Scientist: The target is a ubiquinol-cytochrome c chaperone domain-containing protein from Pseudomonadota.

Target sequence: MAIIHDADLADVLLSASSDDIRLLIDVITDNGNGRISLSSSVCRQLSAAKEGVVGEFERGMVAEELMRFGGNSLMNLFRGGSGVPYKELLSDVASHVGVSKESTGDCARMEMAIITKVFEQSIGRMSEEDKATFFESLGTSYRSGMGPVALAALIASLSASGMTSYGLAAMVASATMSSLVGRGVALAGGATLGRGLSVLTGPVGWAIAGIWTAFDLASPAYRVTLPCVIQIGHMRQKMLLKPECPGCRASVSPGSNFCGNCGTRLVDR

Starting minibinder: SIEEKIKLLEKYQKIDRKVNKARYIVIGLILEAIWYAGGDPNTPEVKALEKIFEKLNKIKKGFVEDFHERFEKLN

Predicted starting complex, target first:
């Protein structure tokens, strides 16, 4: 039985791969090391769930713990409160990253605004030579000495060179997860980005560290909520992708058991 | 008592912030070492830093476990 009560988290967490959920578990549990504001029993149960297919009950625990981190973590230890709704948590993270409230729409838009802000700050921390390498690997020419407006326009033009919202989200989420634990984090979807991911990992880590330093005195919860929002944004973009048949690559209806074009059996939840 | 629980939490949160600061510094060094190696995560420099990070993780895990043990005893 699904026990996720937040309408903005239910579909994305229940439809995600176990690999994507394990990344959320790694952030929440601090890669199994535990957190002062996370009960030992929950930490052990989530850590054990990583060993196989992550079930619906554990996905519900992930949702509940994330929302608790979005609220008052001290009161959660005393009262076991439910935290705050995901959209409120998301809005708070967006505000702290410097995303304007005018970009507040649905969760997907707000998540992508956060991801884009982290990406822009990351590019700004790259050397001129690394920017050239990065943009050339994406099929875009970079000219040394671009001003901030020209660079923003170049970033905005990435869609013309094949960058999708999913591609951007996967790249930033993969770099974020690598920066949190160093290495050893499995990067679902992001592994196909090649040199783009490796060039971006350091700058993303430094951008996130800058954000945490600015708000470290306010709440250590942003060490959990910011990376989780980036990963959930990636997972939501993946959920929004149009499914394709693995045999013939024709478009298929979500939830179909067989491809209407070639007859290949499709995995269904 | 609640007052005892708050004092315990404040003590351990102070330690937690210091240990996490050290861990994040080492993560930054690992990412920098990978960057200077052209993205290769398997250099001796990266492996040495990962051993330091692992020791810090063991310290964090230990004091977090100690905190929860003591916190539960105050119930």
């Amino acid at each position: 039985m699904a026990i996720i009560h937040d309408a903005d988290l239910a579909d994305v967490l229940l439809s995600a791969s176990s690999d994507d959920i394990r990344l959320l578990i790694d952030v929440i549990t601090d890669n199994g090391n535990g957190r002062i504001s996370l009960s030992s029993s929950v930490c052990r149960q989530l850590s054990a769930a990583k060993e196989g297919v992550v079930g619906e009950f554990e996905r519900g625990m992930v949702a509940e713990e994330l929302m608790r981190f979005g609220g008052n973590s001290l009161m959660n230890l005393f009262r076991g409160g439910s935290g705050v709704p995901y959209k409120e948590l998301l809005s708070d993270v967006a505000s702290h990253v410097g995303v304007s409230k005018e970009s507040t729409g649905d969760c997907a838009r707000m998540e992508m605004a956060i991801i884009t802000k982290v990406f822009e700050q990351s590019i700004g921390r790259m050397s001129e030579e690394d920017k050239a390498t990065f943009f050339e690997s994406l099929g875009t020419s970079y000219r040394s000495g671009m001003g901030p407006v020209a660079l923003a326009a170049l970033i905005a033009s990435l869609s013309a060179s094949g960058m999708t919202s999913y591609g951007l989200a996967a790249m930033v989420a993969s770099a974020t997860m690598s920066s949190l634990v160093g290495r050893g984090v499995a990067l679902a979807g992001g592994a196909t980005l090649g040199r783009g991911l490796s060039v971006l990992t350091g700058p993303v880590g430094w951008a996130i560290a800058g954000i945490w330093t600015a708000f470290d005195l306010a709440s250590p919860a942003y060490r959990v909520t910011l990376p989780c929002v980036i990963q959930i944004g990636h997972m939501r973009q993946k959920m929004l992708l149009k499914p394709e048949c693995p045999g013939c690559r024709a478009s298929v209806s979500p939830g179909s058991n067989f491809c209407g074009n070639c007859g290949t059996r499709l995995v269904d939840r | 008592s609640i007052e005892e629980k708050i004092k315990l939490l404040e003590k351990y949160q102070k330690i937690d912030r210091k240990v996490n600061k050290a861990r994040y510094i080492v993560i930054g060094l690992i990412l920098e070492a990978i960057w200077y190696a052209g993205g290769d995560p398997n250099t001796p420099e990266v492996k040495a830093l990962e051993k330091i990070f692992e020791k810090l993780n063991k310290i964090k895990k230990g004091f977090v476990e100690d905190f929860h043990e003591r916190f539960e005893k105050l119930n």

All structures and binding effects here are computational predictions rather than laboratory measurements.

Is F to W at binder position 53 beneficial, detrimental or neutral?

Colleague: Neutral, by prediction, so the starting binder remains the parent sequence. F53, in helix 2, has no consistent partner on the target, and the larger tryptophan only grazes target V181.

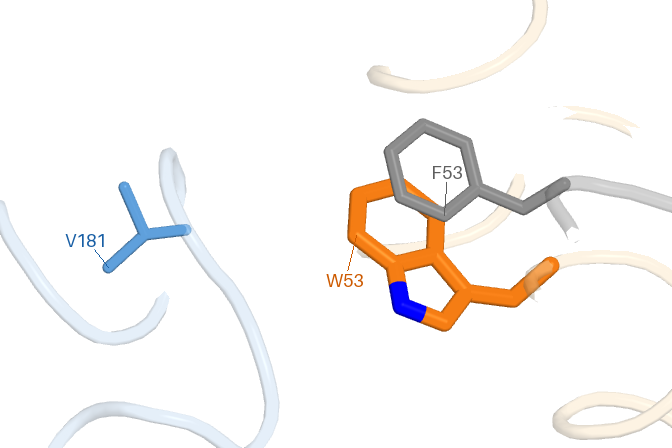
F to W at position 53 near target V181, with the old side chain gray, the new one orange and the target blue. The close-ups each come from a single predicted structure, whose polar contacts are dashed; the description keeps to bonds found in a majority of the models.

Scientist: With H to K at position 68, how does the design compare with the parent sequence?

Colleague: It is predicted to bind comparably, so H68 stays. This helix 2 histidine hydrogen-bonds to the backbone of target R35 and L38. Lysine, also a donor, keeps both bonds. It adds contact with target I36, and binder E32 meets target W206, without evident benefit.

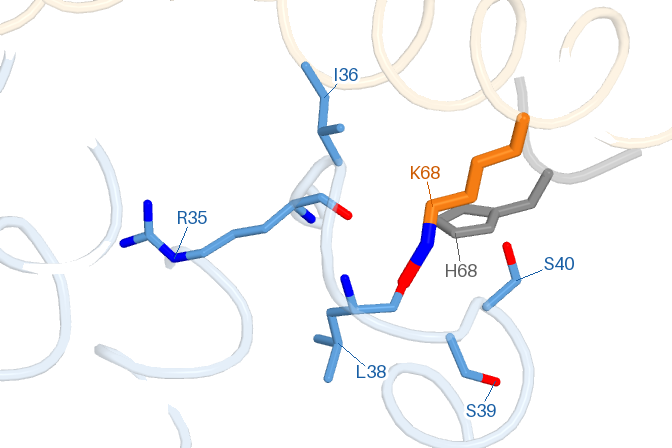
H to K at position 68, with target R35, I36, L38, S39 and S40.

Scientist: How does H to D at position 68 affect the favourability of binding?

Colleague: Computed favourability goes down, and the substitution is dropped. Aspartate hydrogen-bonds to target S40 but loses the backbone bonds to R35 and L38. That backbone probably wants a donor, which histidine and lysine supply and a carboxylate cannot.

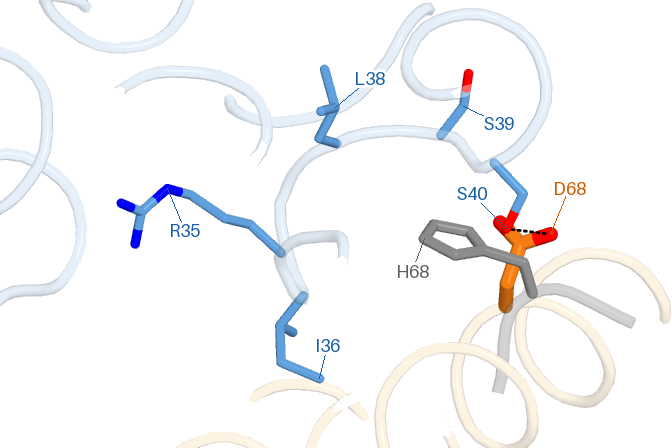
H to D at position 68, with target R35, I36, L38, S39 and S40.

Scientist: True or false: R to Q at position 23, together with H to Q at position 68, strengthens binding.

Colleague: False; predicted binding gets weaker, and neither is kept. Binder R23, in helix 1, forms a salt bridge with target D30, whereas neutral Q23 finds no lasting partner. Q68 still bonds to the target backbone, now at I36 and L38. The lost bridge is a plausible cause, but other contacts shift too, and this design cannot separate the two substitutions.

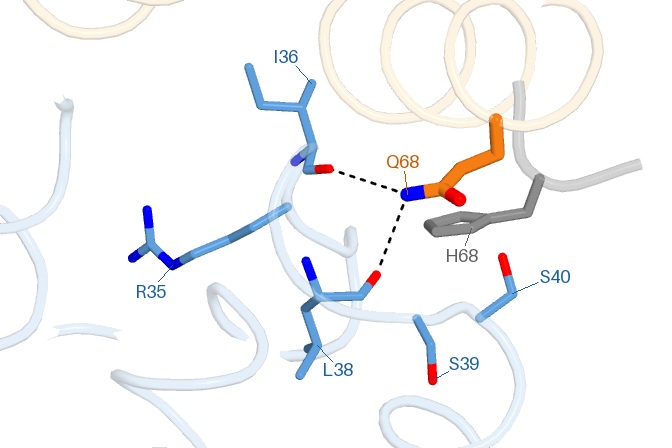
H to Q at position 68, with target R35, I36, L38, S39 and S40.

Scientist: What does N to L at position 57 do to the bound state?

Colleague: The modelled bound state is destabilised, so N57 stays. This helix 2 asparagine rests against target N33. With leucine, the binder cannot be placed reliably, leaving no new contacts to interpret. A hydrophobic side chain may be a poor match for that polar loop residue.

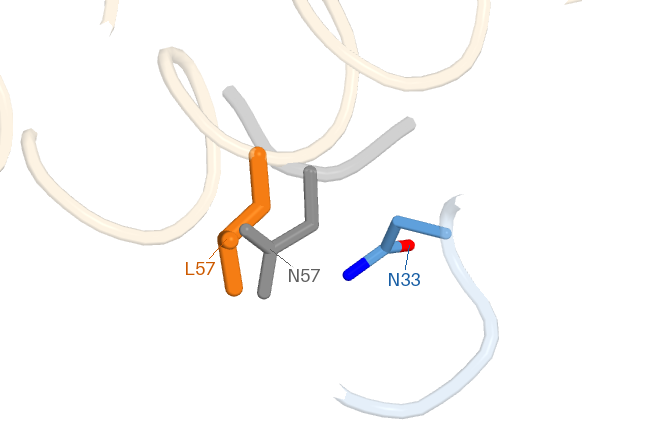
N to L at position 57, with target N33.

Scientist: Which label fits D to T at position 16 combined with R to M at position 23?

Colleague: Strongly detrimental in the predictions, and both are discarded. In the parent sequence, these helix 1 residues engage one target loop: D16 lies against target I36, and R23 pairs with target D30. The new design has no dependable binding arrangement. Methionine cannot form the salt bridge, which may contribute, but neither substitution is tested alone.

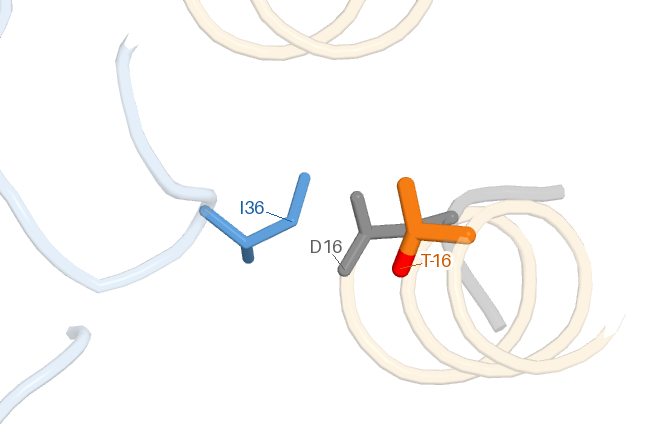
D to T at position 16, with target I36.

Scientist: Following E to Q at position 50, how does binding compare?

Colleague: The design is predicted to bind better and becomes the parent sequence. Neither side chain at this helix 2 position holds a persistent target contact here, so contacts don't explain the gain. Removing a negative charge while keeping a similar shape may help.

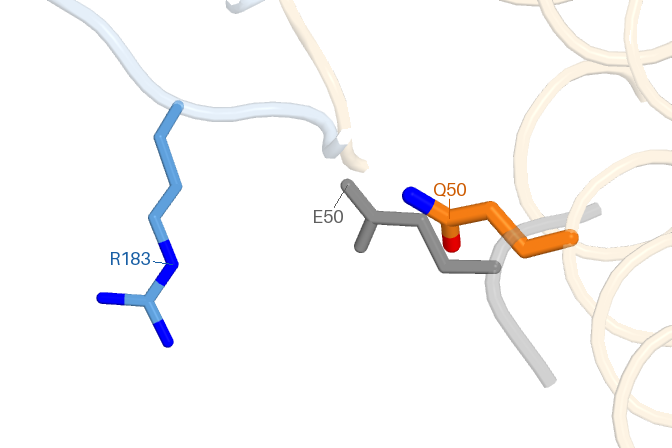
E to Q at position 50, with target R183.

Scientist: Does F to Y at position 67 make binding more or less favourable?

Colleague: Computed favourability is essentially unaffected, and F67 remains. From helix 2, phenylalanine touches target I36 and L77, while tyrosine keeps only I36. An aromatic ring against that isoleucine seems sufficient, with no apparent use for the hydroxyl.

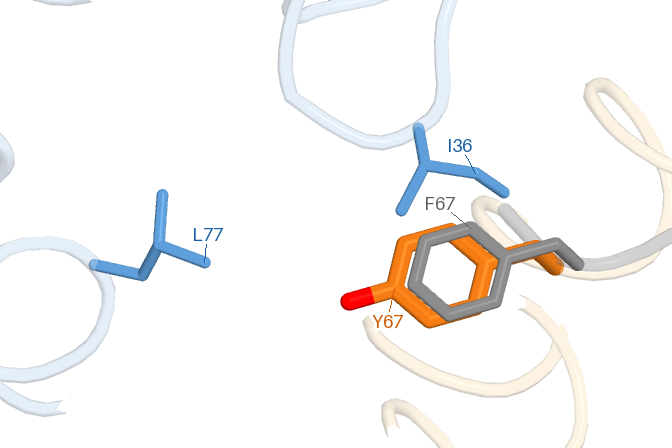
F to Y at position 67, with target I36 and L77.

Scientist: True or false: V to N at position 64 strengthens binding.

Colleague: False; binding is expected to weaken, so V64 is retained. This helix 2 valine sits against target G34 and R35. Asparagine keeps those contacts and adds hydrogen bonds to the backbone of target N33 and G34, while binder R17 loses target D216. The new bonds may not repay the cost of stripping water from the amide.

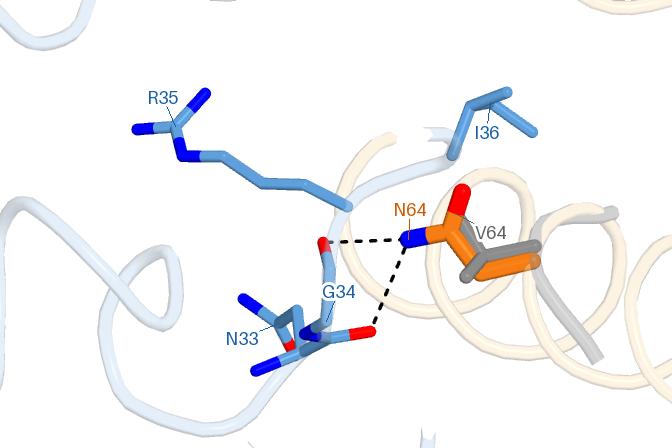
V to N at position 64, with target N33, G34, R35 and I36.

Scientist: How would you characterise the impact of E to K at position 32 on the bound state?

Colleague: The predicted bound state is greatly stabilised, and K32 joins Q50 in the parent sequence. Both side chains reach from helix 1 to target W206, so the contacts alone don't account for it. Reversing the charge may relieve repulsion from nearby target D130, and a cation may suit the tryptophan ring better, but both ideas are inferences.

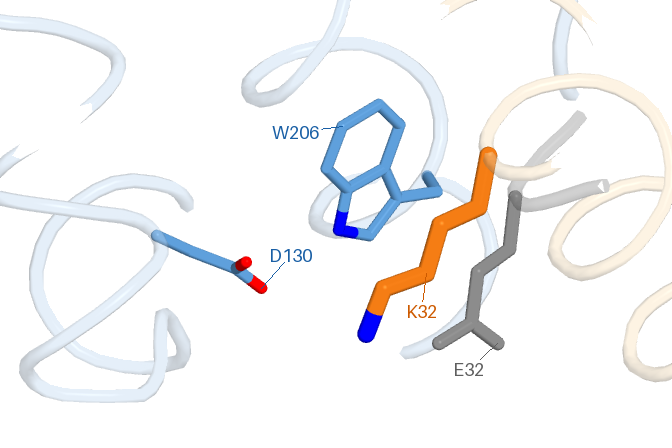
E to K at position 32, with target D130 and W206.

Scientist: Is F to L at position 71 beneficial, detrimental or neutral?

Colleague: Neutral as modelled, so F71 stays. Near the end of helix 2, either residue leans on target L77, and in the leucine design binder F63 also settles against target I36. Position 71 apparently does not require an aromatic ring.

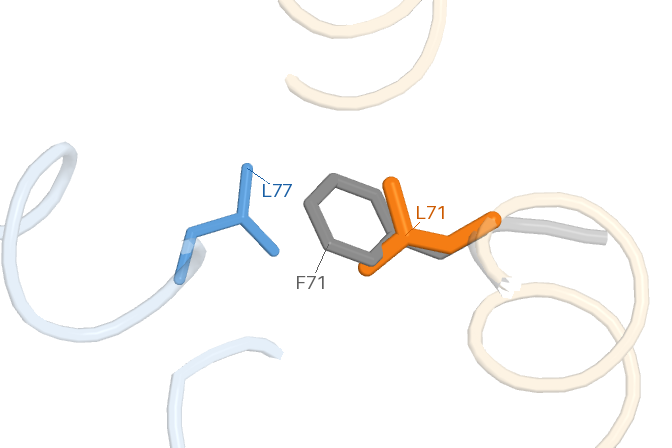
F to L at position 71, with target L77.

Scientist: How does a design with I to L at position 27 and Y to F at position 36 compare with the parent sequence?

Colleague: Predicted binding is comparable, and neither helix 1 substitution is carried forward. L27 keeps isoleucine's contacts with target S179, V181 and G182 and adds L180. F36 meets target W206 just as tyrosine does. Elsewhere, binder Y24 loses target R223 and binder L31 loses W206, so gains and losses may offset each other.

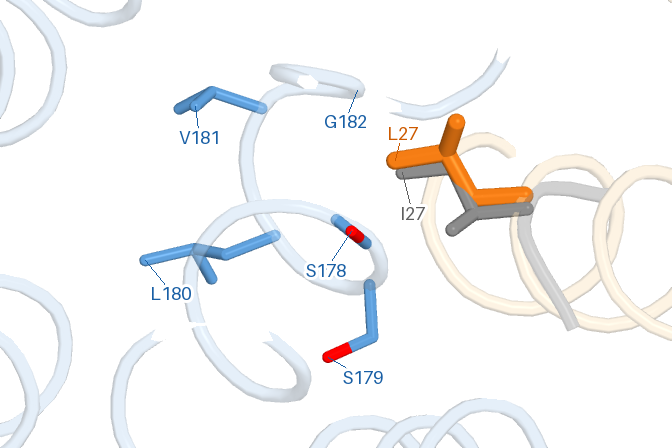
I to L at position 27, with target S178, S179, L180, V181 and G182.

Scientist: What happens to the favourability of binding with N to D at position 57?

Colleague: It is computed to stay about level, so the parent sequence stands. N57 only brushes target N33 in this background, while aspartate hydrogen-bonds to it, without a net gain. Taken with the leucine design, this suggests that a small polar side chain suits the site, charged or not.

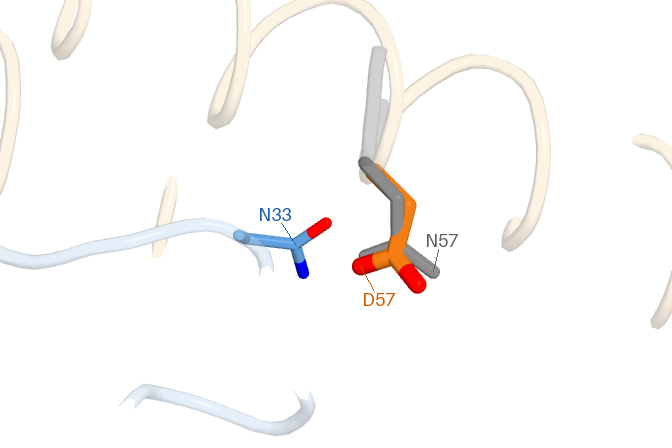
N to D at position 57, with target N33.

Scientist: True or false: F to Y at position 71 strengthens binding.

Colleague: False; predicted binding is essentially unchanged, and F71 is kept. Tyrosine gives up the contact with target L77 and just skims F78. Since leucine is tolerated too, exact fit at this end of the helix seems to matter little.

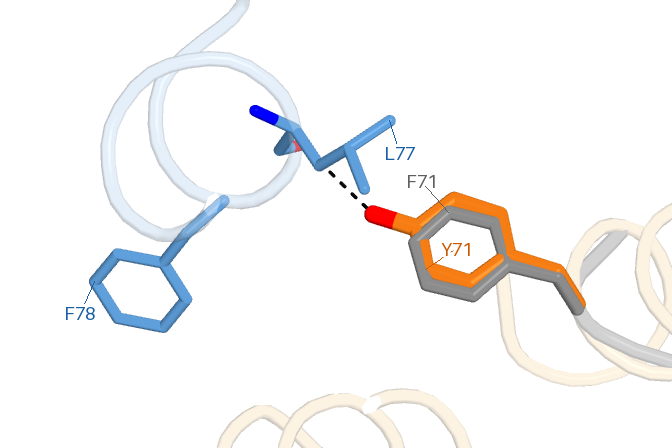
F to Y at position 71, with target L77 and F78.

Scientist: How does the bound state respond to F to L at position 53 together with F to Y at position 63?

Colleague: It is predicted to be stabilised, and both helix 2 substitutions enter the parent sequence. Position 53 trades a glancing contact with target G182 for one with V181, while Y63 rests against target I36, which F63 hardly reaches. Helix 1 contacts shift as well: binder I6 gains target F78 and binder I27 gains target L180, though some others are lost. Neither substitution can take the credit alone.

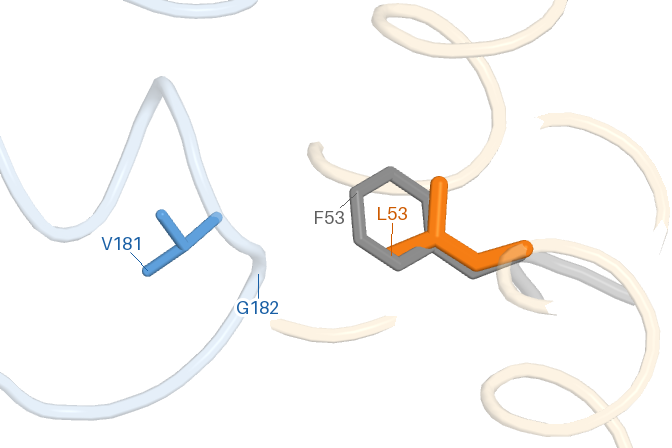
F to L at position 53, with target V181 and G182.

Scientist: Which design comes out best overall?

Colleague: That one, carrying K32, Q50, L53 and Y63. It is predicted to bind far better than the start, with a confidently modelled interface.

Its sequence: SIEEKIKLLEKYQKIDRKVNKARYIVIGLILKAIWYAGGDPNTPEVKALQKILEKLNKIKKGYVEDFHERFEKLN

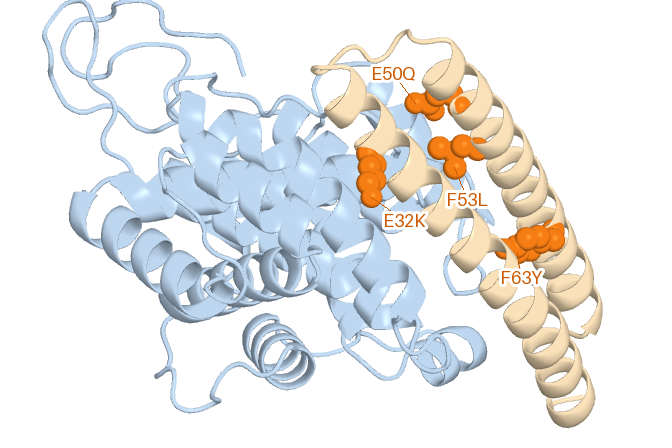
The whole final complex, with the target pale blue, the binder pale orange and the side chains that differ from the start as orange spheres.

Scientist: So what does this target want from a binder?

Colleague: The predictions favour broad hydrophobic contact along helix 1. Binder I6 and L9 cover the patch at target L74 and F78. Binder Y24, I27 and L31 line the target stretch from S178 to R183, and binder L31, K32 and W35 gather around target W206.

Along the target loop from D30 to L38, they favour mixed chemistry: arginine at binder position 23 to pair with D30, a hydrogen-bond donor at 68 for the backbone, nonpolar valine at 64, a small polar residue at 57, and aromatic rings at 63 and 67 against target I36. Tyrosine at 63 is supported only alongside leucine at 53, while position 71 accepts phenylalanine, leucine or tyrosine.

Charge appears to matter too. Lysine is strongly preferred to glutamate at 32, and glutamine is preferred at 50, where in the final design it hydrogen-bonds to the backbone of target G182. Besides those glutamates, the predictions favour avoiding aspartate at 68, leucine at 57 and asparagine at 64. They also argue against replacing R23, although that evidence comes only from paired substitutions.